The target is an ACT domain-containing protein from Actinomycetes: MSRSATYSSYRTSSFLARRRIATYFTGGTNGILMLVSALQQRGFAVHDLSVDIRDGVPESSMVCTVMVTNDDITLLLDHLRDLPSVVSAERV

The starting binder is a nanobody: EVQLLESGGGEVQPGGSLRLSCAASGFTVSTNAMSWYRQAPGKQREWVSTILEDGYTFYAESVKGRFTISRDNAKNTLYLQMSSLRAEDTAVYYCAKPGYVLGSPRNVRTYVDYWGQGTLVTVKP

Computed backbone of the complex, before any changes:
Amino acid sequence: MSRSATYSSYRTSSFLARRRIATYFTGGTNGILMLVSALQQRGFAVHDLSVDIRDGVPESSMVCTVMVTNDDITLLLDHLRDLPSVVSAERV
Amino acid sequence: EVQLLESGGGEVQPGGSLRLSCAASGFTVSTNAMSWYRQAPGKQREWVSTILEDGYTFYAESVKGRFTISRDNAKNTLYLQMSSLRAEDTAVYYCAKPGYVLGSPRNVRTYVDYWGQGTLVTVKP
């Protein structure tokens, strides 16, 4: 059976680069703790961290820089979007 | 300088057990995600298991319930305990230090910063 293992070994554009991401979330400073912990547990060093804490609308935001490949940034953004209290995550 | 040195490979009969070790230097195992990969003859290298910094573990479906990843922080060493070994487990096993870990619990995807040299496990018929 040739399944998922064959898929993951052939990426042509796979070098690390600095990439900025913005994550919009609820829950204030607890949201920041959750986001930073989630990135750190997965091995990402968080650089250039900037946060804007709001009490509702608009949501709070966290902007940071990570080292990630072009092939993996979509997967990272999807992971962040699946976290509790996250409204959206985007490249900037 | 980062180094990863695997040991513990060898020949074993089906149903047997083996413990692989990976002695690490140049970084601290307990503050990093660590992974095991394997490559069978003529096959592409495949992910086996990952332990995250906080100690959470993931396993490929093919080894879940039979293999256990662990670490010894005092010895700066990663382990893979393999049990109920089968012929299809025959492969060179590699220790890896990922830069980051993504994907689902059943299909972890890593960017690997450093590979070990590998240790051969042979499950004899």

The site combines target helix residues, including Q41, R42, D72, L75 and L76, with strand residue V68 and loop residues such as L16, F44, T69 and a stretch near the N-terminus. The binder meets it mainly through its CDR3 loop. Numbering is sequential along each chain and follows no antibody scheme. Every structure and change in binding here comes from computation, not experiment.

Each candidate is compared with its parent, the best design so far. Substitutions always refer to the binder.

What does L102D do, given that the leucine rests against target F44, D72, L75 and L76?

Result: It comes out far behind in the prediction, with no reliable pose. Aspartate probably suits neither the hydrophobic patch nor the negative charge of target D72.

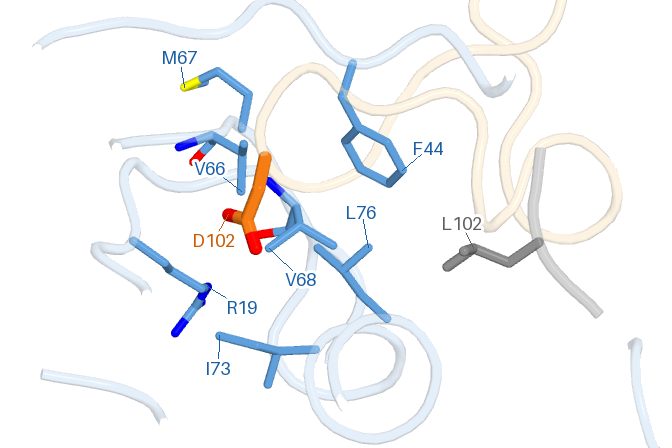
L102D is laid onto the parent's pose near target F44 and L76, with the old side chain gray, the new one orange and target residues blue. These views use one predicted model apiece and draw its polar contacts as dashes; the text follows the consensus of the predictions, so the two can differ.

Binder Y100 lies against target F44, V68 and D72 and hydrogen-bonds to T69 and D72. What follows from Y100G?

Result: The substitution is expected to hurt badly, and the binder cannot be placed with confidence. Glycine has neither ring nor hydroxyl, so packing and hydrogen bonding are likely lost together.

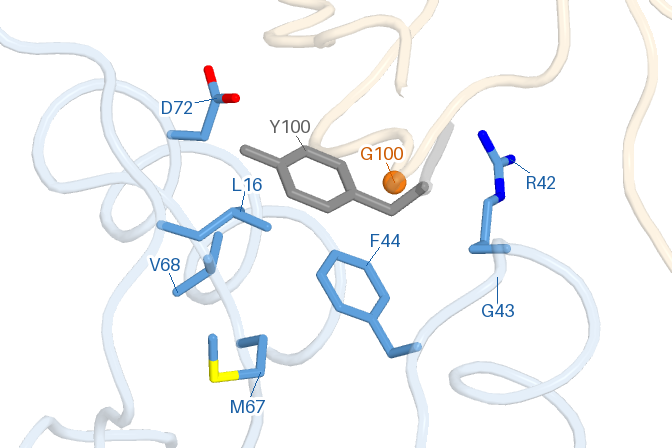
Y100G is overlaid on the parent's pose beside target F44, V68 and D72.

How does V101L/Y111R fare, when the valine shares a backbone hydrogen bond with target R42 and the tyrosine contacts target L16 and T69?

Result: This candidate greatly underperforms in silico and yields no dependable pose. Leucine may crowd its position, or arginine may replace the ring poorly; the pair does not separate these effects.

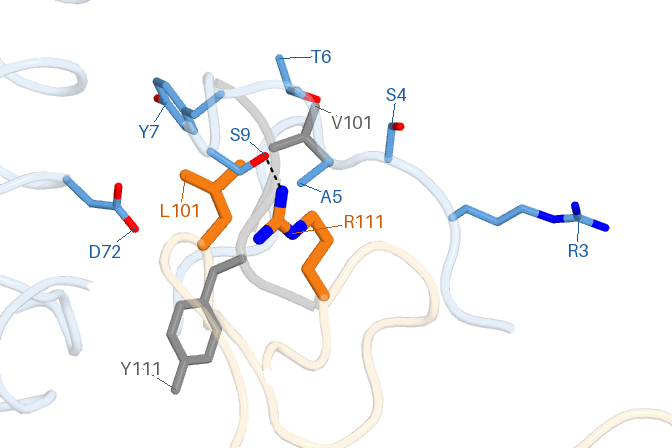
V101L/Y111R is shown with target R3 through Y7, S9 and D72.

Binder G99 only grazes target R42, G43 and F44. What happens when G99L adds a side chain?

Result: It comes out ahead in the prediction and becomes the parent. The leucine reaches target L16, which suggests a gain from hydrophobic contact that glycine cannot supply.

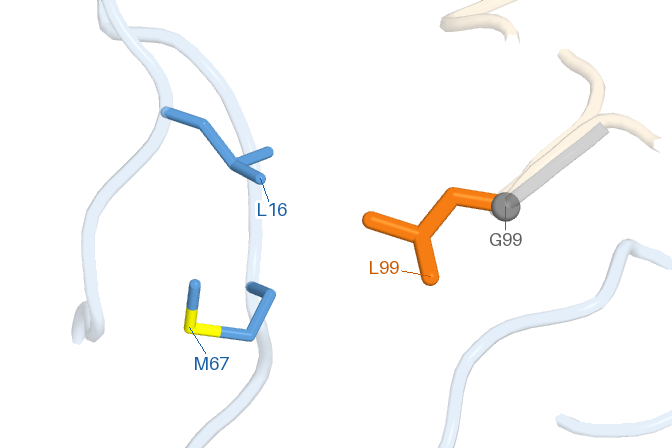
G99L appears with target L16 and M67.

In this parent, Y100 still meets target F44, V68, T69 and D72, while binder T110 brushes target T6. What is the effect of Y100K/T110Q?

Result: The pair is expected to reduce affinity sharply, and its placement is uncertain. As with Y100G, losing the tyrosine is a plausible cause, though T110Q may contribute.

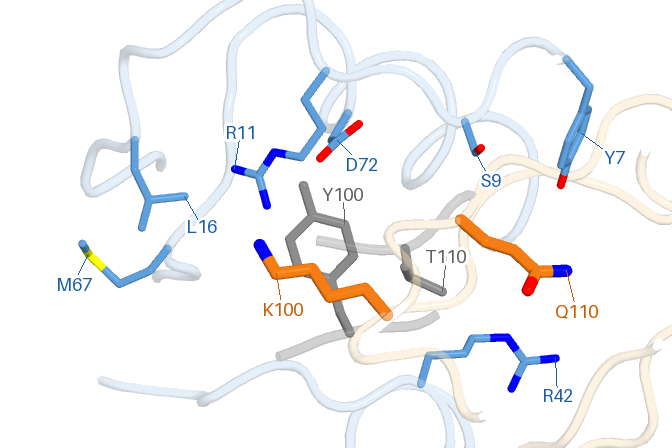
Y100K/T110Q is drawn with target Y7, L16, R42 and D72.

How does the contact between binder L99 and target L16 respond to L99W?

Result: The candidate falls far behind in the prediction, without a trustworthy pose. A space that accepts leucine may be too tight for tryptophan's rigid double ring.

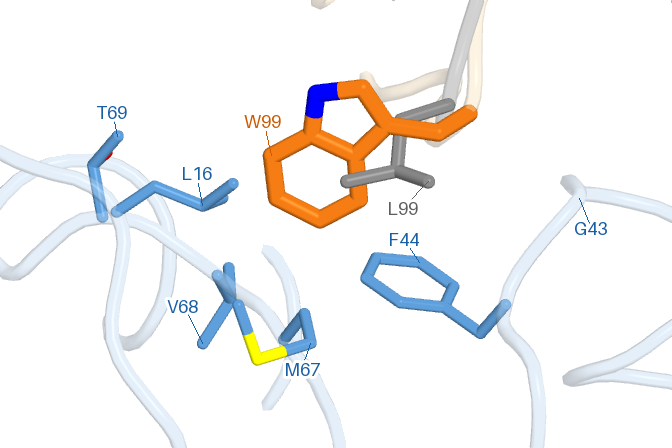
L99W is set onto the parent's pose among target L16, F44 and M67.

Binder D54 touches and hydrogen-bonds to target Q41, and binder Y111 now lies against target R3, S4, A5, L16 and T69. What does D54S/Y111A bring?

Result: It underperforms in silico by a wide margin. The pose moves, the serine makes no lasting contact, and the alanine only skims target L16. Shortening either side chain could account for the loss.

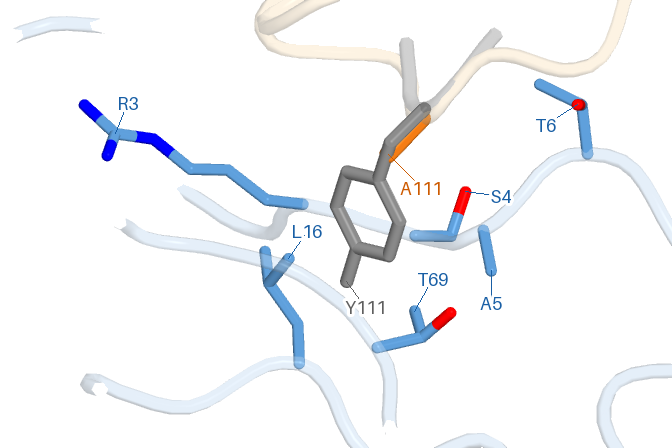
Y111A is shown with target R3, S4, A5, L16 and T69.

What if L99Q puts a polar side chain in place of the leucine beside target L16?

Result: This is expected to hurt. Glutamine still reaches target L16, but the binder shifts. An amide is probably a poorer partner for that hydrocarbon side chain.

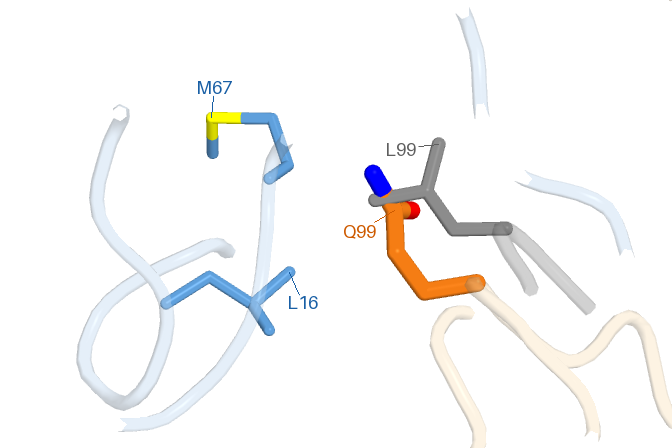
L99Q appears beside target L16 and M67.

Binder Y100 engages the target around F44 and D72, and binder Y111 spans target R3 to A5, L16 and T69. Where does Y100G/Y111P land?

Result: It lands far behind in the prediction, with no convincing pose. Y100G is already damaging alone in the starting design, and proline may add backbone strain while removing another ring.

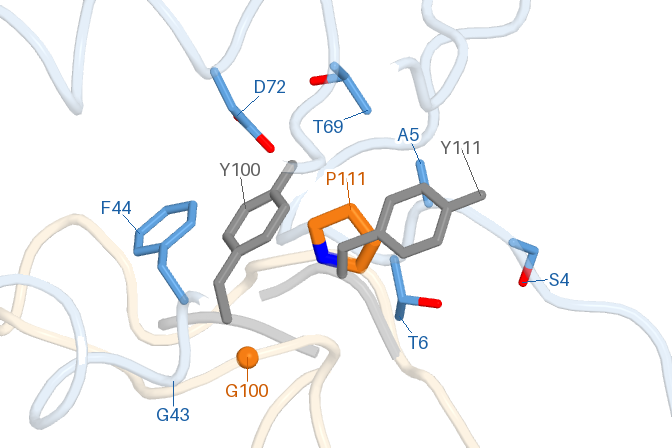
Y100G/Y111P is laid onto the parent's pose near target S4, F44, T69 and D72.

Y111H offers a different ring to the tyrosine's partners, target R3, S4, A5, L16 and T69. How does it compare?

Result: Histidine underperforms in silico. It keeps target L16 and T69 but gives up R3, S4 and A5, so the smaller ring seems unable to bridge both surfaces.

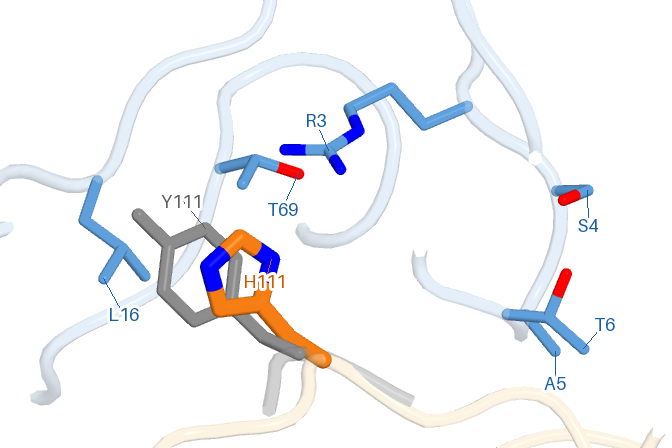
Y111H is drawn with target R3, S4, A5, L16 and T69.

What about T110I/Y111P, which changes that same tyrosine and the threonine lightly touching target T6?

Result: A steep drop in affinity is expected, and no clear pose emerges. Proline may distort this stretch of CDR3, but its effect is not isolated from that of isoleucine.

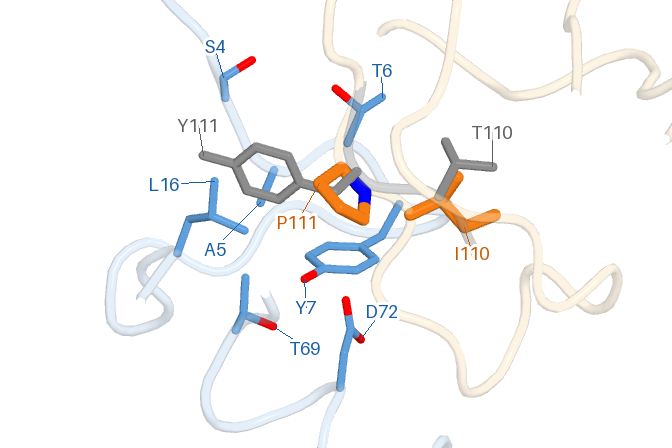
T110I/Y111P is overlaid on the parent's pose by target T6, L16 and T69.

Binder V101 and V112 form backbone hydrogen bonds with target R42 and S4, respectively, and V112 also contacts target T6. What does V101D/V112M do?

Result: The candidate comes out far behind in the prediction and cannot be positioned reliably. Both new residues could in principle make the same backbone bonds, so their charge or bulk may be responsible.

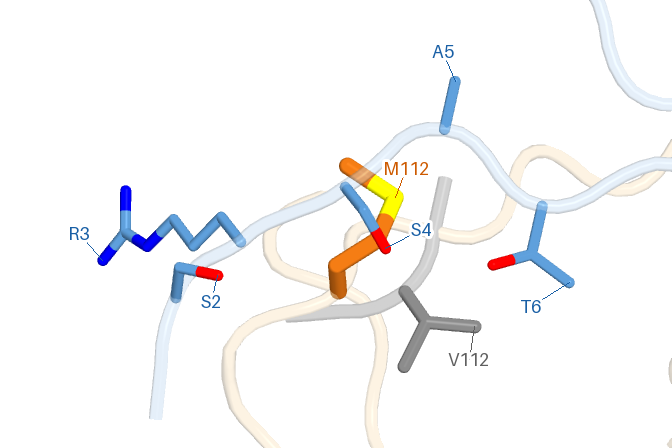
V112M is placed on the parent's pose alongside target S2 through T6.

Binder L102 sits against target F44, D72, L75 and L76, while binder R106 has no consistent partner on the target. How does L102V/R106K perform?

Result: It outperforms the parent in silico, and both substitutions carry forward alongside G99L. Valine keeps the same partners, lysine makes no stable contact, and binder L52 now meets target R42. The shorter valine may let the binder settle differently, although neither substitution can be credited alone.

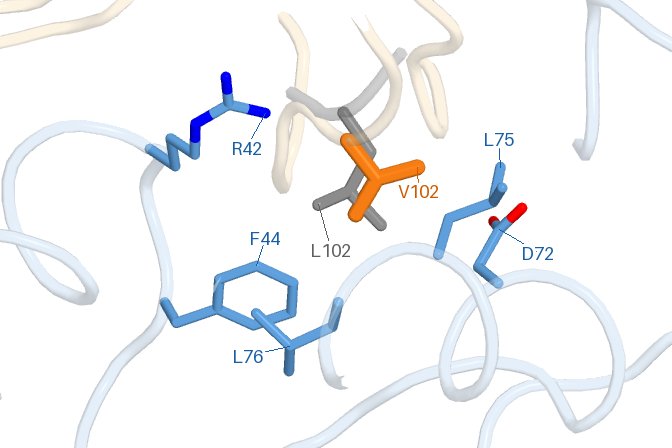
L102V is shown with target R42, F44, D72, L75 and L76.

Binder Y111 still covers target R3, S4, A5, L16 and T69, and binder Y114 just reaches target S2. What comes of Y111F/Y114T?

Result: The pair is expected to hurt severely, leaving the pose unresolved. The hydroxyl of Y111 may matter, or Y114 may support the loop's shape; the contacts do not settle it.

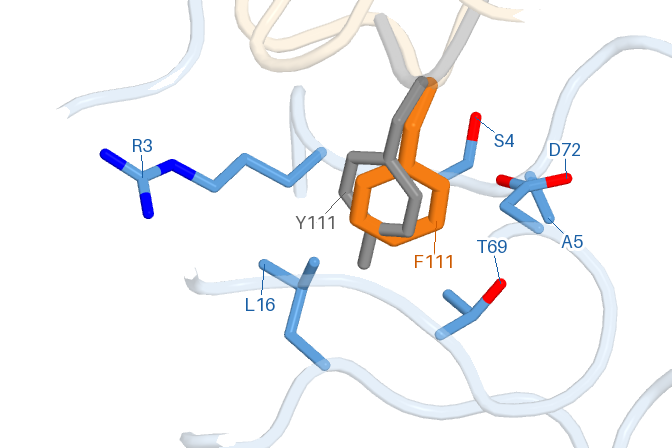
Y111F is laid onto the parent's pose near target R3, L16 and T69.

With V102 and K106 in the binder, L99 still contacts target L16. How does L99W fare in this background?

Result: Again it greatly underperforms in silico, with no credible pose. The repeat supports the idea of a size limit at this position.

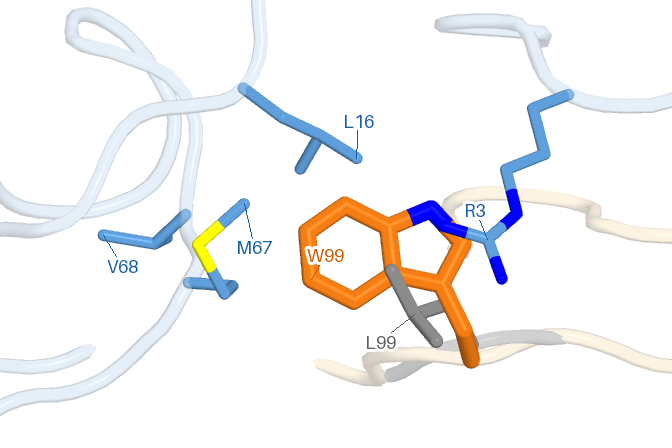
L99W is overlaid on the parent's pose beside target L16, M67 and V68.

In CDR2, binder L52 leans on target R42. What changes with L52F?

Result: It comes out behind in the prediction. Phenylalanine touches target Q41 instead, while binder Y37 loses target T6 and binder Y111 loses target A5. The larger side chain may nudge the binder enough to disturb contacts elsewhere.

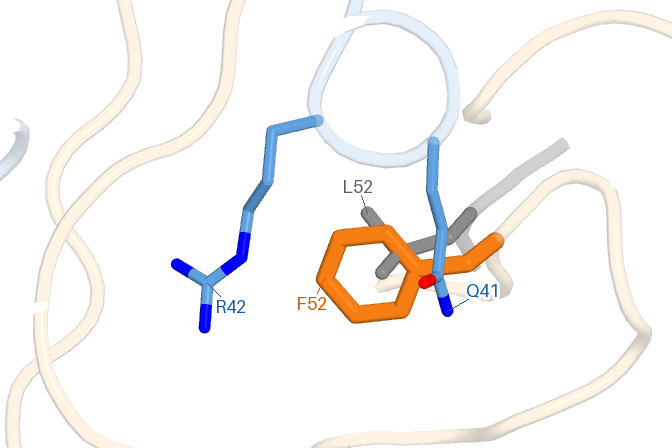
L52F appears with target Q41 and R42.

Binder V101 now rests against target R42 as well as bonding to its backbone. What does V101D do on its own?

Result: It is expected to reduce affinity greatly, and the model finds no firm placement. A nearby arginine does not guarantee a useful salt bridge; burying a charge or losing valine's branched shape may cost more.

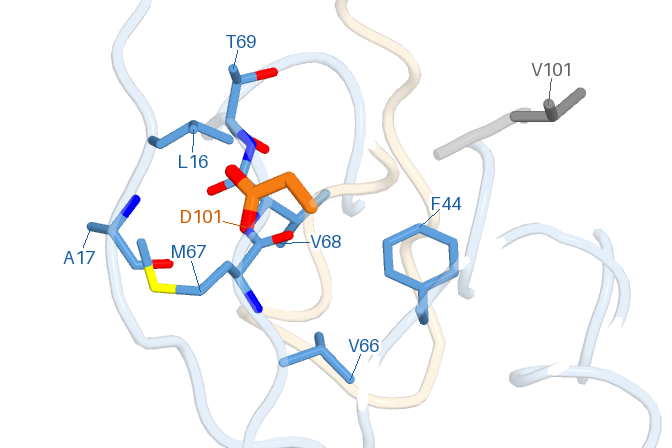
V101D is set onto the parent's pose with target L16, F44 and V68.

What is the effect of F58Y, which adds a hydroxyl to a ring in glancing contact with target R42?

Result: It comes out about level in the prediction, and the parent is retained. Tyrosine also scarcely meets target R42, consistent with a peripheral position.

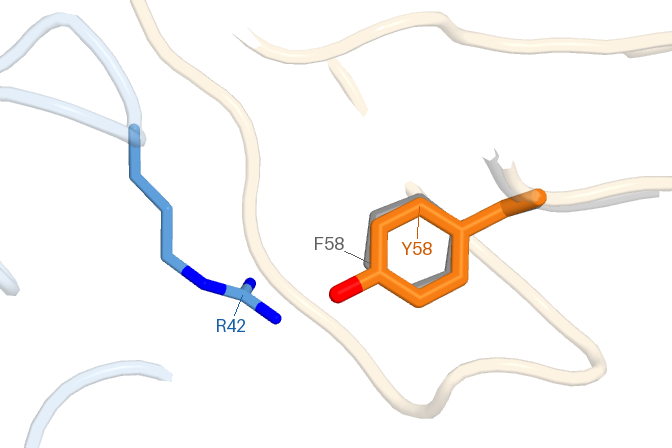
F58Y is drawn with target R42.

Binder V102 contacts target F44, D72, L75 and L76, and binder D113 forms a salt bridge with target R3. How does V102R/D113W turn out?

Result: It underperforms heavily in silico and has no reliable pose. Arginine brings charge and length to a largely hydrophobic patch, while tryptophan cannot form the salt bridge. Either could explain the decline.

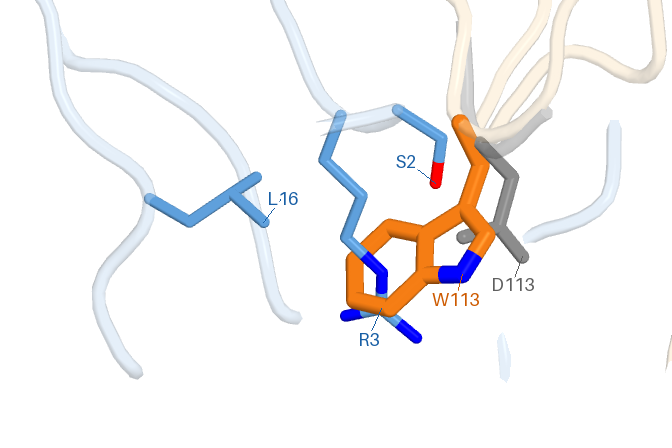
D113W is laid onto the parent's pose near target S2, R3 and L16.

The best design overall is G99L/L102V/R106K: EVQLLESGGGEVQPGGSLRLSCAASGFTVSTNAMSWYRQAPGKQREWVSTILEDGYTFYAESVKGRFTISRDNAKNTLYLQMSSLRAEDTAVYYCAKPLYVVGSPKNVRTYVDYWGQGTLVTVKP

It comes out far ahead of the starting binder in the prediction, with moderate confidence in the modelled interface.

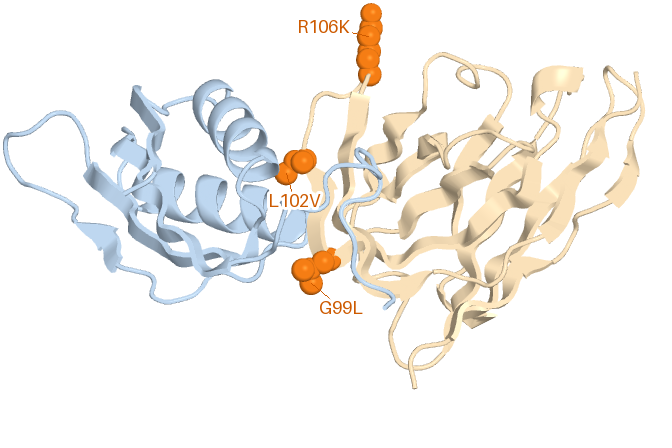
The whole final complex shows the target in pale blue and the binder in pale orange, with the side chains changed by G99L/L102V/R106K as orange spheres.

Against this target, the predictions favor a CDR3 that combines compact hydrophobic side chains with well-placed tyrosines. Leucine is the best residue tried at binder position 99, facing target L16. Binder Y100 supplies a ring for target F44 and V68 and hydrogen bonds to T69 and D72. Binder V101 meets target R42, and valine or leucine at 102 covers target F44, L75 and L76, with valine's advantage seen only alongside R106K.

Further along the loop, the models favor tyrosine at 111, linking the target's N-terminal stretch to L16 and T69. They also retain the backbone bond from binder V112 to target S4 and the salt bridge from binder D113 to target R3, though neither position is tested alone. In CDR2, leucine is preferred to phenylalanine at 52, while 58 accepts phenylalanine or tyrosine. The predictions argue against aspartate at 101 or 102, tryptophan or glutamine at 99, and shrinking the tyrosine at 100 or 111.